Client: What surface of the target does this nanobody cover?

Consultant: It lies across helices and an adjoining loop of a ribonuclease P protein component from Pseudomonadota. The structures and binding effects here, however plausible, are computed rather than measured.

Client: I number each chain sequentially, without an antibody scheme.

The target is: MPDVTPEHRPPAAGAPEGIPSPARLERLRRRRDFLRVAAARNKFVTPGMVVQAAPRPSGDDAIGVGFTVTRKVGSAVVRNRARRRLREIARQHLPLCGQPGTDYVLIGRGATVSRPFARLASDLARALSALHRRRRQGGTSA

The starting nanobody is: QVQLQESGGGLVQAGGSLRLSCAASGSISRDDPMGWYRQAPGKQREFVAISFGDYTRYAGSVKGRFTISRDNAKNTVYLQMNSLEPEDTAVYYCNVRYNLRQYWGQGTQVTVSA

A model of the two together, with the target as the first chain:
Amino acid sequence: MPDVTPEHRPPAAGAPEGIPSPARLERLRRRRDFLRVAAARNKFVTPGMVVQAAPRPSGDDAIGVGFTVTRKVGSAVVRNRARRRLREIARQHLPLCGQPGTDYVLIGRGATVSRPFARLASDLARALSALHRRRRQGGTSA
Amino acid sequence: QVQLQESGGGLVQAGGSLRLSCAASGSISRDDPMGWYRQAPGKQREFVAISFGDYTRYAGSVKGRFTISRDNAKNTVYLQMNSLEPEDTAVYYCNVRYNLRQYWGQGTQVTVSA
């Protein structure tokens, strides 16, 4: 029997339970990585976020994710809230829904702080679908 | 709340094919990820395939042999499994991520005999 028969509160952080995926989620921290991903010019705009994507230079099968929120979004408190919301959405969706070997940058917008989480999740899913179509068309010789 | 009902499992000889179905209740949209996982005896549950929007992804061990598809009007996801091998023997679970929560089916047994 699967241990998830009654869906209930997930266990503490760090558990791989419930998201068994080979793709590791790694944080992008260096300015050079953010600049590299932006330079790929592969982005998709949604009401709740902008998502950029680029192949990972290492060639491994991990998924990288970075978060930015411009000063136009609001105060430091508002920007930190937006970043936390984007991080939670990414943690829930990218290990399963992201393309292995890809770095993403999620960019907060004005609506990021107040948009319902279900809508933010849909925004990310739509962006990933669109960006992965472009990568396949541009990067595949077959 | 979302309820998931898998069907289509069974016993098949190596090299054969099966098609799994998973119907979801509720207001699932095409952008809500639905997918398949499997758990063989004595092993951890592992990812098989996922679908959302126009995107699909497969575990390396099944790529080229398995195809996930989706009928969004029926809130149903399918897994076409071809060229089955004994190593594919497992309980197959449907999963949907809806409203930041995961929902799982009860599983359907797939057994591939040599």

What happens with alanine in place of the binder's Phe52?

Consultant: This CDR2 ring packs against target Cys97, Ala125 and Leu128. The mutation brings a large predicted loss, and no reliable pose emerges. A methyl group probably leaves that hydrophobic patch unfilled.

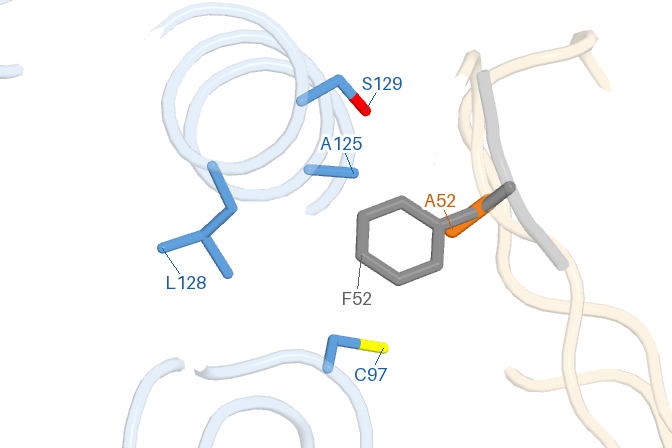
Alanine in place of Phe52 near Cys97, Ala125 and Leu128, with the old side chain gray, the new one orange and target residues blue. Dashes in these pictures mark polar contacts in a single prediction; the text goes by what most predictions agree on, which may be fewer bonds.

Client: And arginine in place of Tyr55?

Consultant: The tyrosine, also in CDR2, rests on target Cys97, Ser129 and His132 and hydrogen-bonds to the Gly98 backbone. Arginine is disfavored by the calculation. Its placement is uncertain, but a flexible, charged chain may substitute poorly for a flat ring.

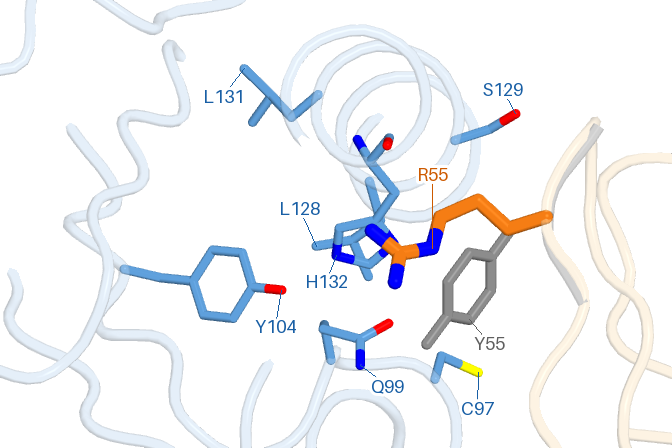
Arginine in place of Tyr55, with target Cys97, Ser129 and His132.

Client: What about isoleucine in place of Phe52?

Consultant: Replacing the ring on target Cys97, Ala125 and Leu128 this way is computed to be unfavorable, though less so than alanine. There is no dependable pose. Hydrophobicity alone seems insufficient without the ring's shape.

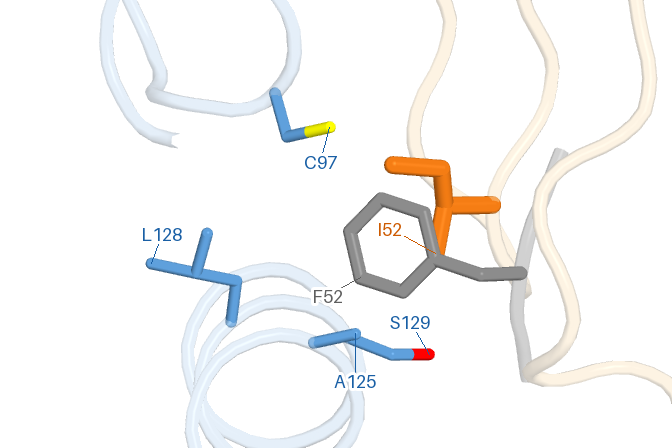
Isoleucine in place of Phe52, with target Cys97, Ala125 and Leu128.

Client: Arginine in place of Asp54?

Consultant: This CDR2 aspartate makes a salt bridge with target Arg133 and, through its backbone, a hydrogen bond to Ser129. The result is a predicted loss, with the pose unresolved. Reversing the charge likely turns attraction into repulsion.

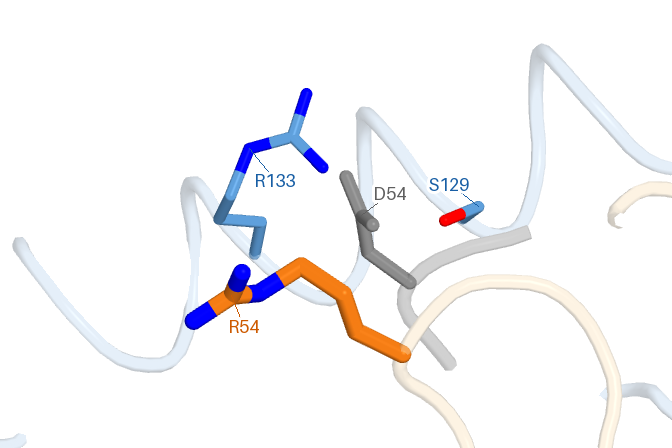
Arginine in place of Asp54, with target Ser129 and Arg133.

Client: Moving to CDR3, how does arginine in place of Gln102 fare?

Consultant: The glutamine only grazes target Gly18 and Ile19. The calculation disfavors the mutation and gives no trustworthy pose. So little contact cannot explain that, though added positive charge may suit this arginine-rich target badly.

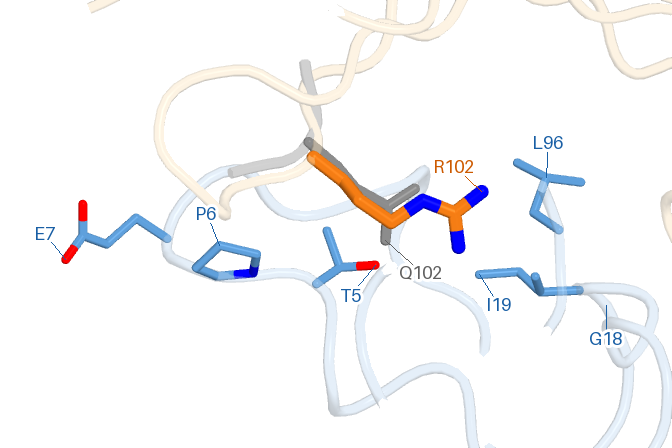
Arginine in place of Gln102, with target Gly18, Ile19 and Leu96.

Client: Tyrosine in place of Leu100?

Consultant: This CDR3 leucine lies against target Ile89 and Phe117. Tyrosine is computed to be unfavorable. The binder finds no convincing position, so poor accommodation of the larger ring is only a guess.

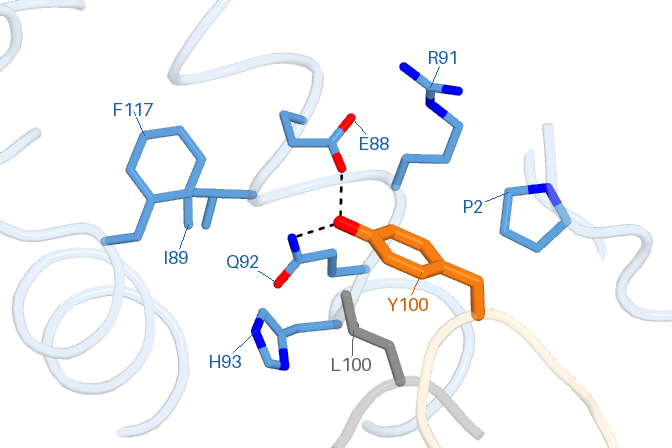
Tyrosine in place of Leu100, with target Ile89, Arg91 and Phe117.

Client: Alanine in place of Pro33?

Consultant: The proline, in CDR1, sits against target His93 and Cys97. This round gives a predicted loss, leaving the starting design as the incumbent. The pose is uncertain, but alanine may offer those neighbors too little contact.

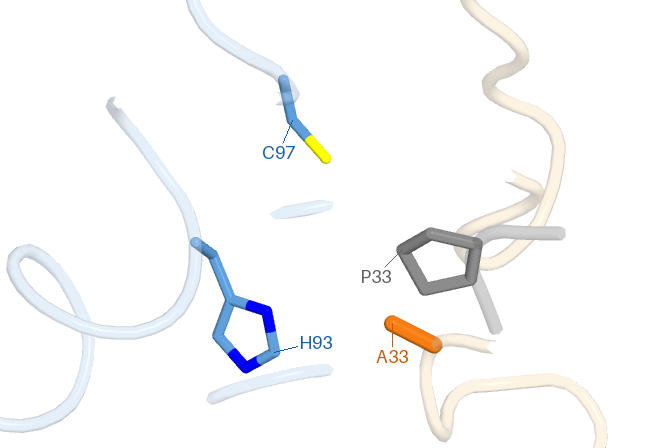
Alanine in place of Pro33, with target His93 and Cys97.

Client: What does methionine in place of Gln102 do?

Consultant: It replaces the glutamine that brushes target Gly18 and Ile19, and it is favored by the calculation, making this the incumbent. Methionine packs against target Leu96, plausibly a better partner for a nonpolar chain than for glutamine or arginine. The binder also shifts, taking its Phe47 off target Pro22 and its Leu100 off target Ile89.

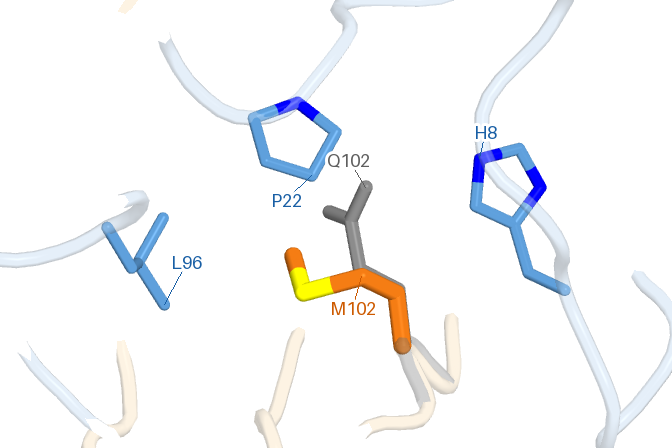
Methionine in place of Gln102, with target Pro22 and Leu96.

Client: On that design, tyrosine in place of Phe52?

Consultant: The ring now nestles among target His93, Cys97, Ala121, Leu124, Ala125 and Leu128. Tyrosine is computed to be strongly unfavorable, and no credible pose results. A snug, mostly nonpolar pocket probably has neither room nor a partner for the hydroxyl.

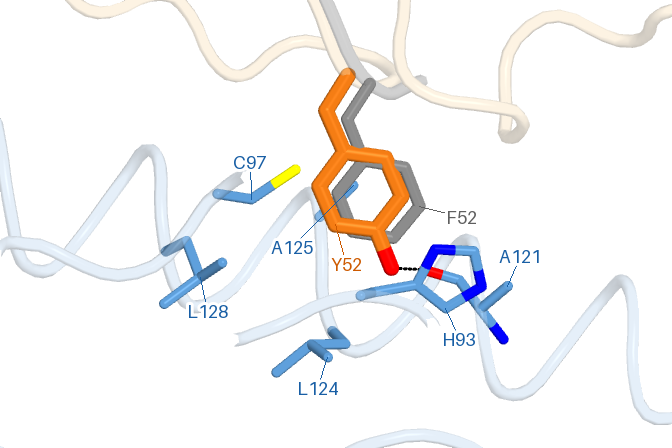
Tyrosine in place of Phe52, with target His93, Cys97, Leu124 and Leu128.

Client: Aspartate in place of Leu100?

Consultant: In the incumbent, the leucine touches target Arg91 and Gln92, and its backbone hydrogen-bonds to Gln92. The mutation yields a predicted gain and is carried forward. Aspartate forms a salt bridge with target Arg91, a likely reason, since neither leucine nor tyrosine offers that charge. The pose moves too, bringing binder Asp31 onto target Ser122 and binder Arg97 near the like charge of Arg91.

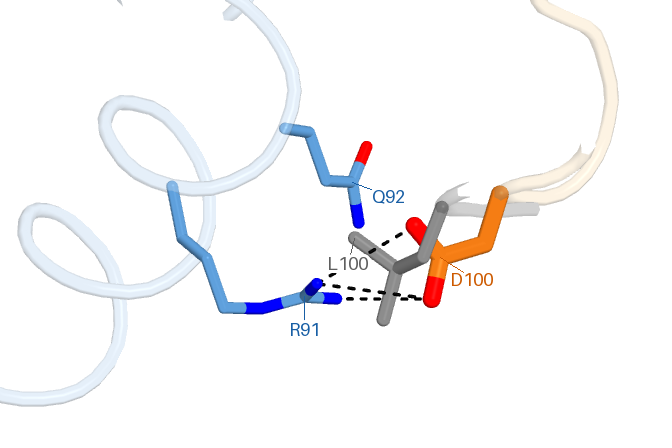
Aspartate in place of Leu100, with target Arg91 and Gln92.

Client: Alanine in place of Gly53?

Consultant: This CDR2 glycine makes only faint contact with target Ala125. The calculation strongly disfavors the mutation. Alanine touches Ala125 just as lightly, but binder Phe52 loses its contact with target Leu124. Glycine may permit a backbone shape that seats the neighboring ring.

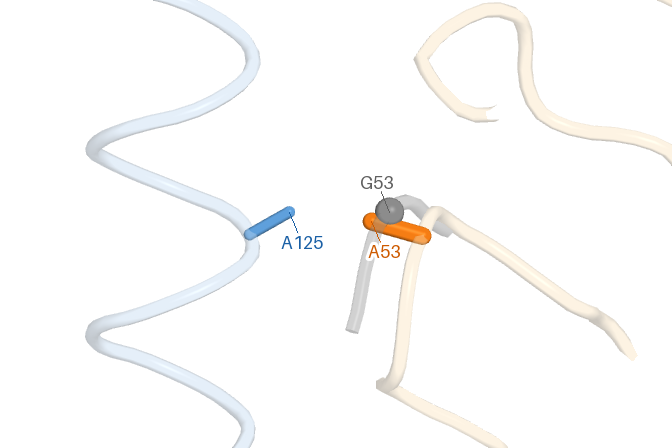
Alanine in place of Gly53, with target Ala125.

Client: Phenylalanine in place of Arg97?

Consultant: This CDR3 arginine lies close to the positive charge of target Arg91, hydrogen-bonds to the Gln92 backbone and packs against Leu96. The predicted loss is large, with no well-defined pose. The hydrogen bond, which a phenyl ring cannot make, may outweigh any repulsion.

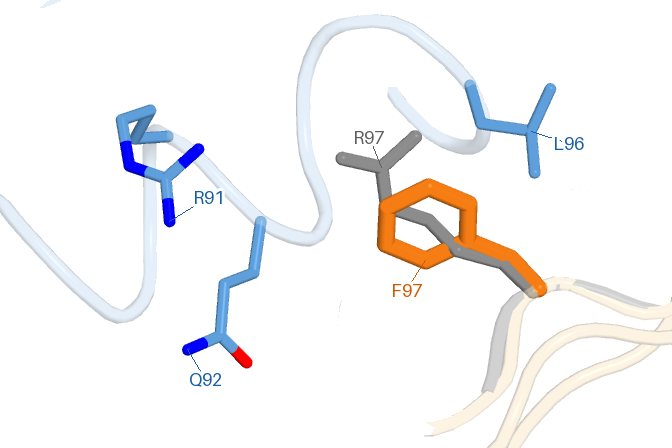
Phenylalanine in place of Arg97, with target Arg91, Gln92 and Leu96.

Client: Phenylalanine in place of Asn95?

Consultant: This asparagine at the base of CDR3 has no lasting contact with the target. The mutation is computed to be favorable and joins Met102 and Asp100 in the incumbent. The ring reaches target Leu96, probably adding hydrophobic packing from a previously idle position.

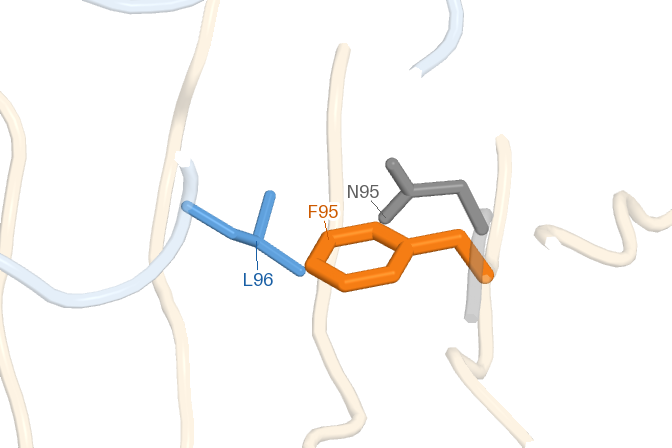
Phenylalanine in place of Asn95, with target Leu96.

Client: With Phe95 present, what about phenylalanine in place of Arg97?

Consultant: The arginine still sits near target Arg91, bonds to the Gln92 backbone and touches Leu96. Again the mutation is strongly disfavored by the calculation. The ring packs against target His93 and Leu96, but the binder shifts: its Asp31 leaves target Ser122, and its framework contacts around target Pro20 rearrange. The new packing apparently cannot replace the hydrogen bond.

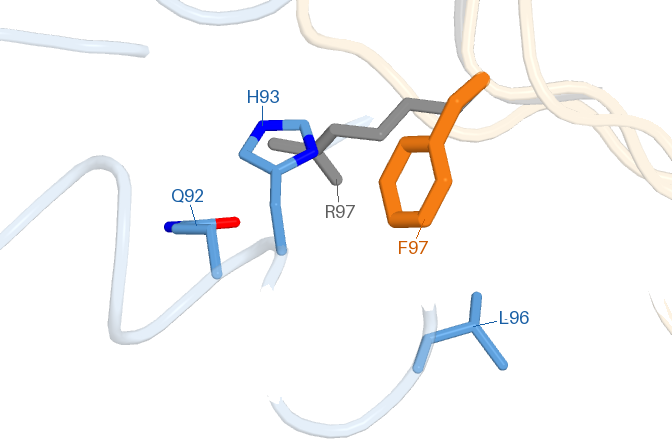
Phenylalanine in place of Arg97, with target Gln92, His93 and Leu96.

Client: Asparagine in place of Pro33?

Consultant: The proline still leans on target His93 and Cys97. The predicted effect is about neutral, so the incumbent stays. Asparagine hydrogen-bonds to target His93, and binder Arg97 gains packing against target Gln92. These may offset the lost proline contacts, as alanine apparently cannot in the starting design.

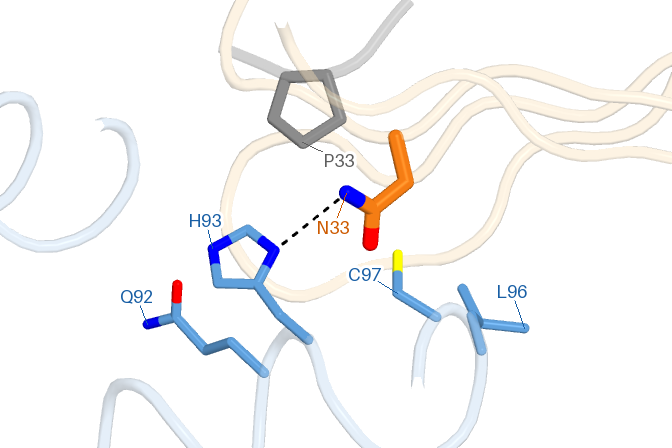
Asparagine in place of Pro33, with target His93 and Cys97.

Client: Lysine in place of Arg57?

Consultant: This CDR2 arginine hydrogen-bonds to the backbones of target Leu96 and Gly98 and lies along Gln99 and Pro100. Lysine comes out as a predicted loss. It keeps both hydrogen bonds and the Pro100 contact but misses Gln99. The pose also shifts, with binder Asp31 moving from target Ser122 to Arg126, and binder Tyr37 and Arg45 leaving target Pro20. Arginine's broader, flat tip may hold this loop better.

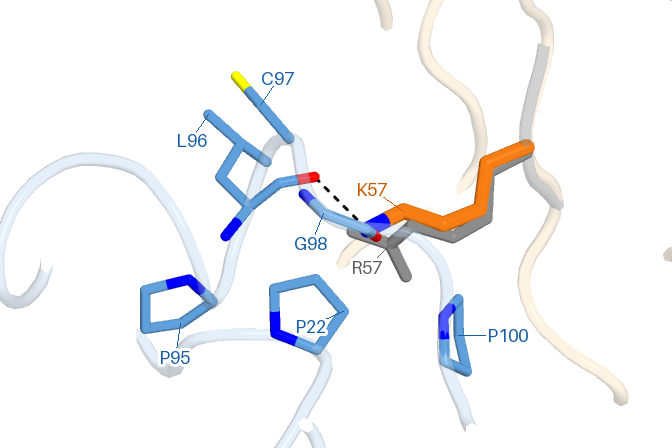
Lysine in place of Arg57, with target Leu96, Gly98 and Pro100.

Client: Which design is best overall?

Consultant: The one carrying Phe95, Asp100 and Met102. It shows a large predicted gain over the start, and its interface is modelled with confidence.

Its sequence is: QVQLQESGGGLVQAGGSLRLSCAASGSISRDDPMGWYRQAPGKQREFVAISFGDYTRYAGSVKGRFTISRDNAKNTVYLQMNSLEPEDTAVYYCFVRYNDRMYWGQGTQVTVSA

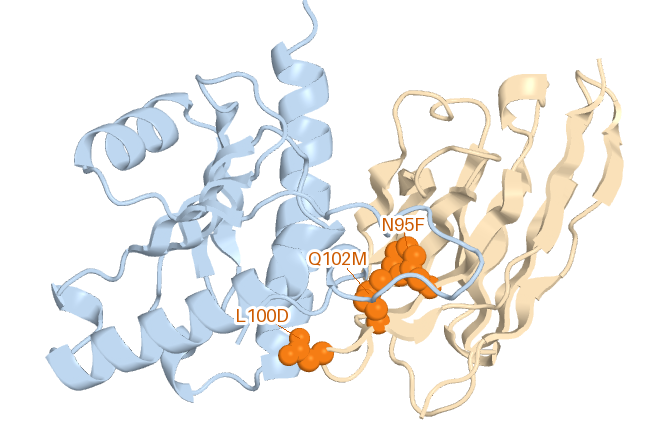
The whole final complex, with the target pale blue, the binder pale orange and the side chains that differ from the start as orange spheres.

Client: So what does this target want from a binder?

Consultant: The predictions favor nonpolar cover for two neighboring patches. Binder Phe52 fills the pocket around target Cys97, Leu124, Ala125 and Leu128, with Gly53 beside it and Tyr55 packing nearby. Binder Ile50, Phe95 and Met102 gather around target Leu96.

Around that core, they favor arginines at binder positions 57 and 97 to hydrogen-bond to the target backbone, and aspartate at 100 to pair with target Arg91, despite nearby Glu88. Binder position 33 accepts proline or asparagine against target His93.

They argue against shrinking or hydroxylating the binder's Phe52, alanine at 33 or 53, and arginine at 54, 55 or 102. Tyrosine at 100, lysine at 57 and phenylalanine at 97 are also predicted to weaken binding.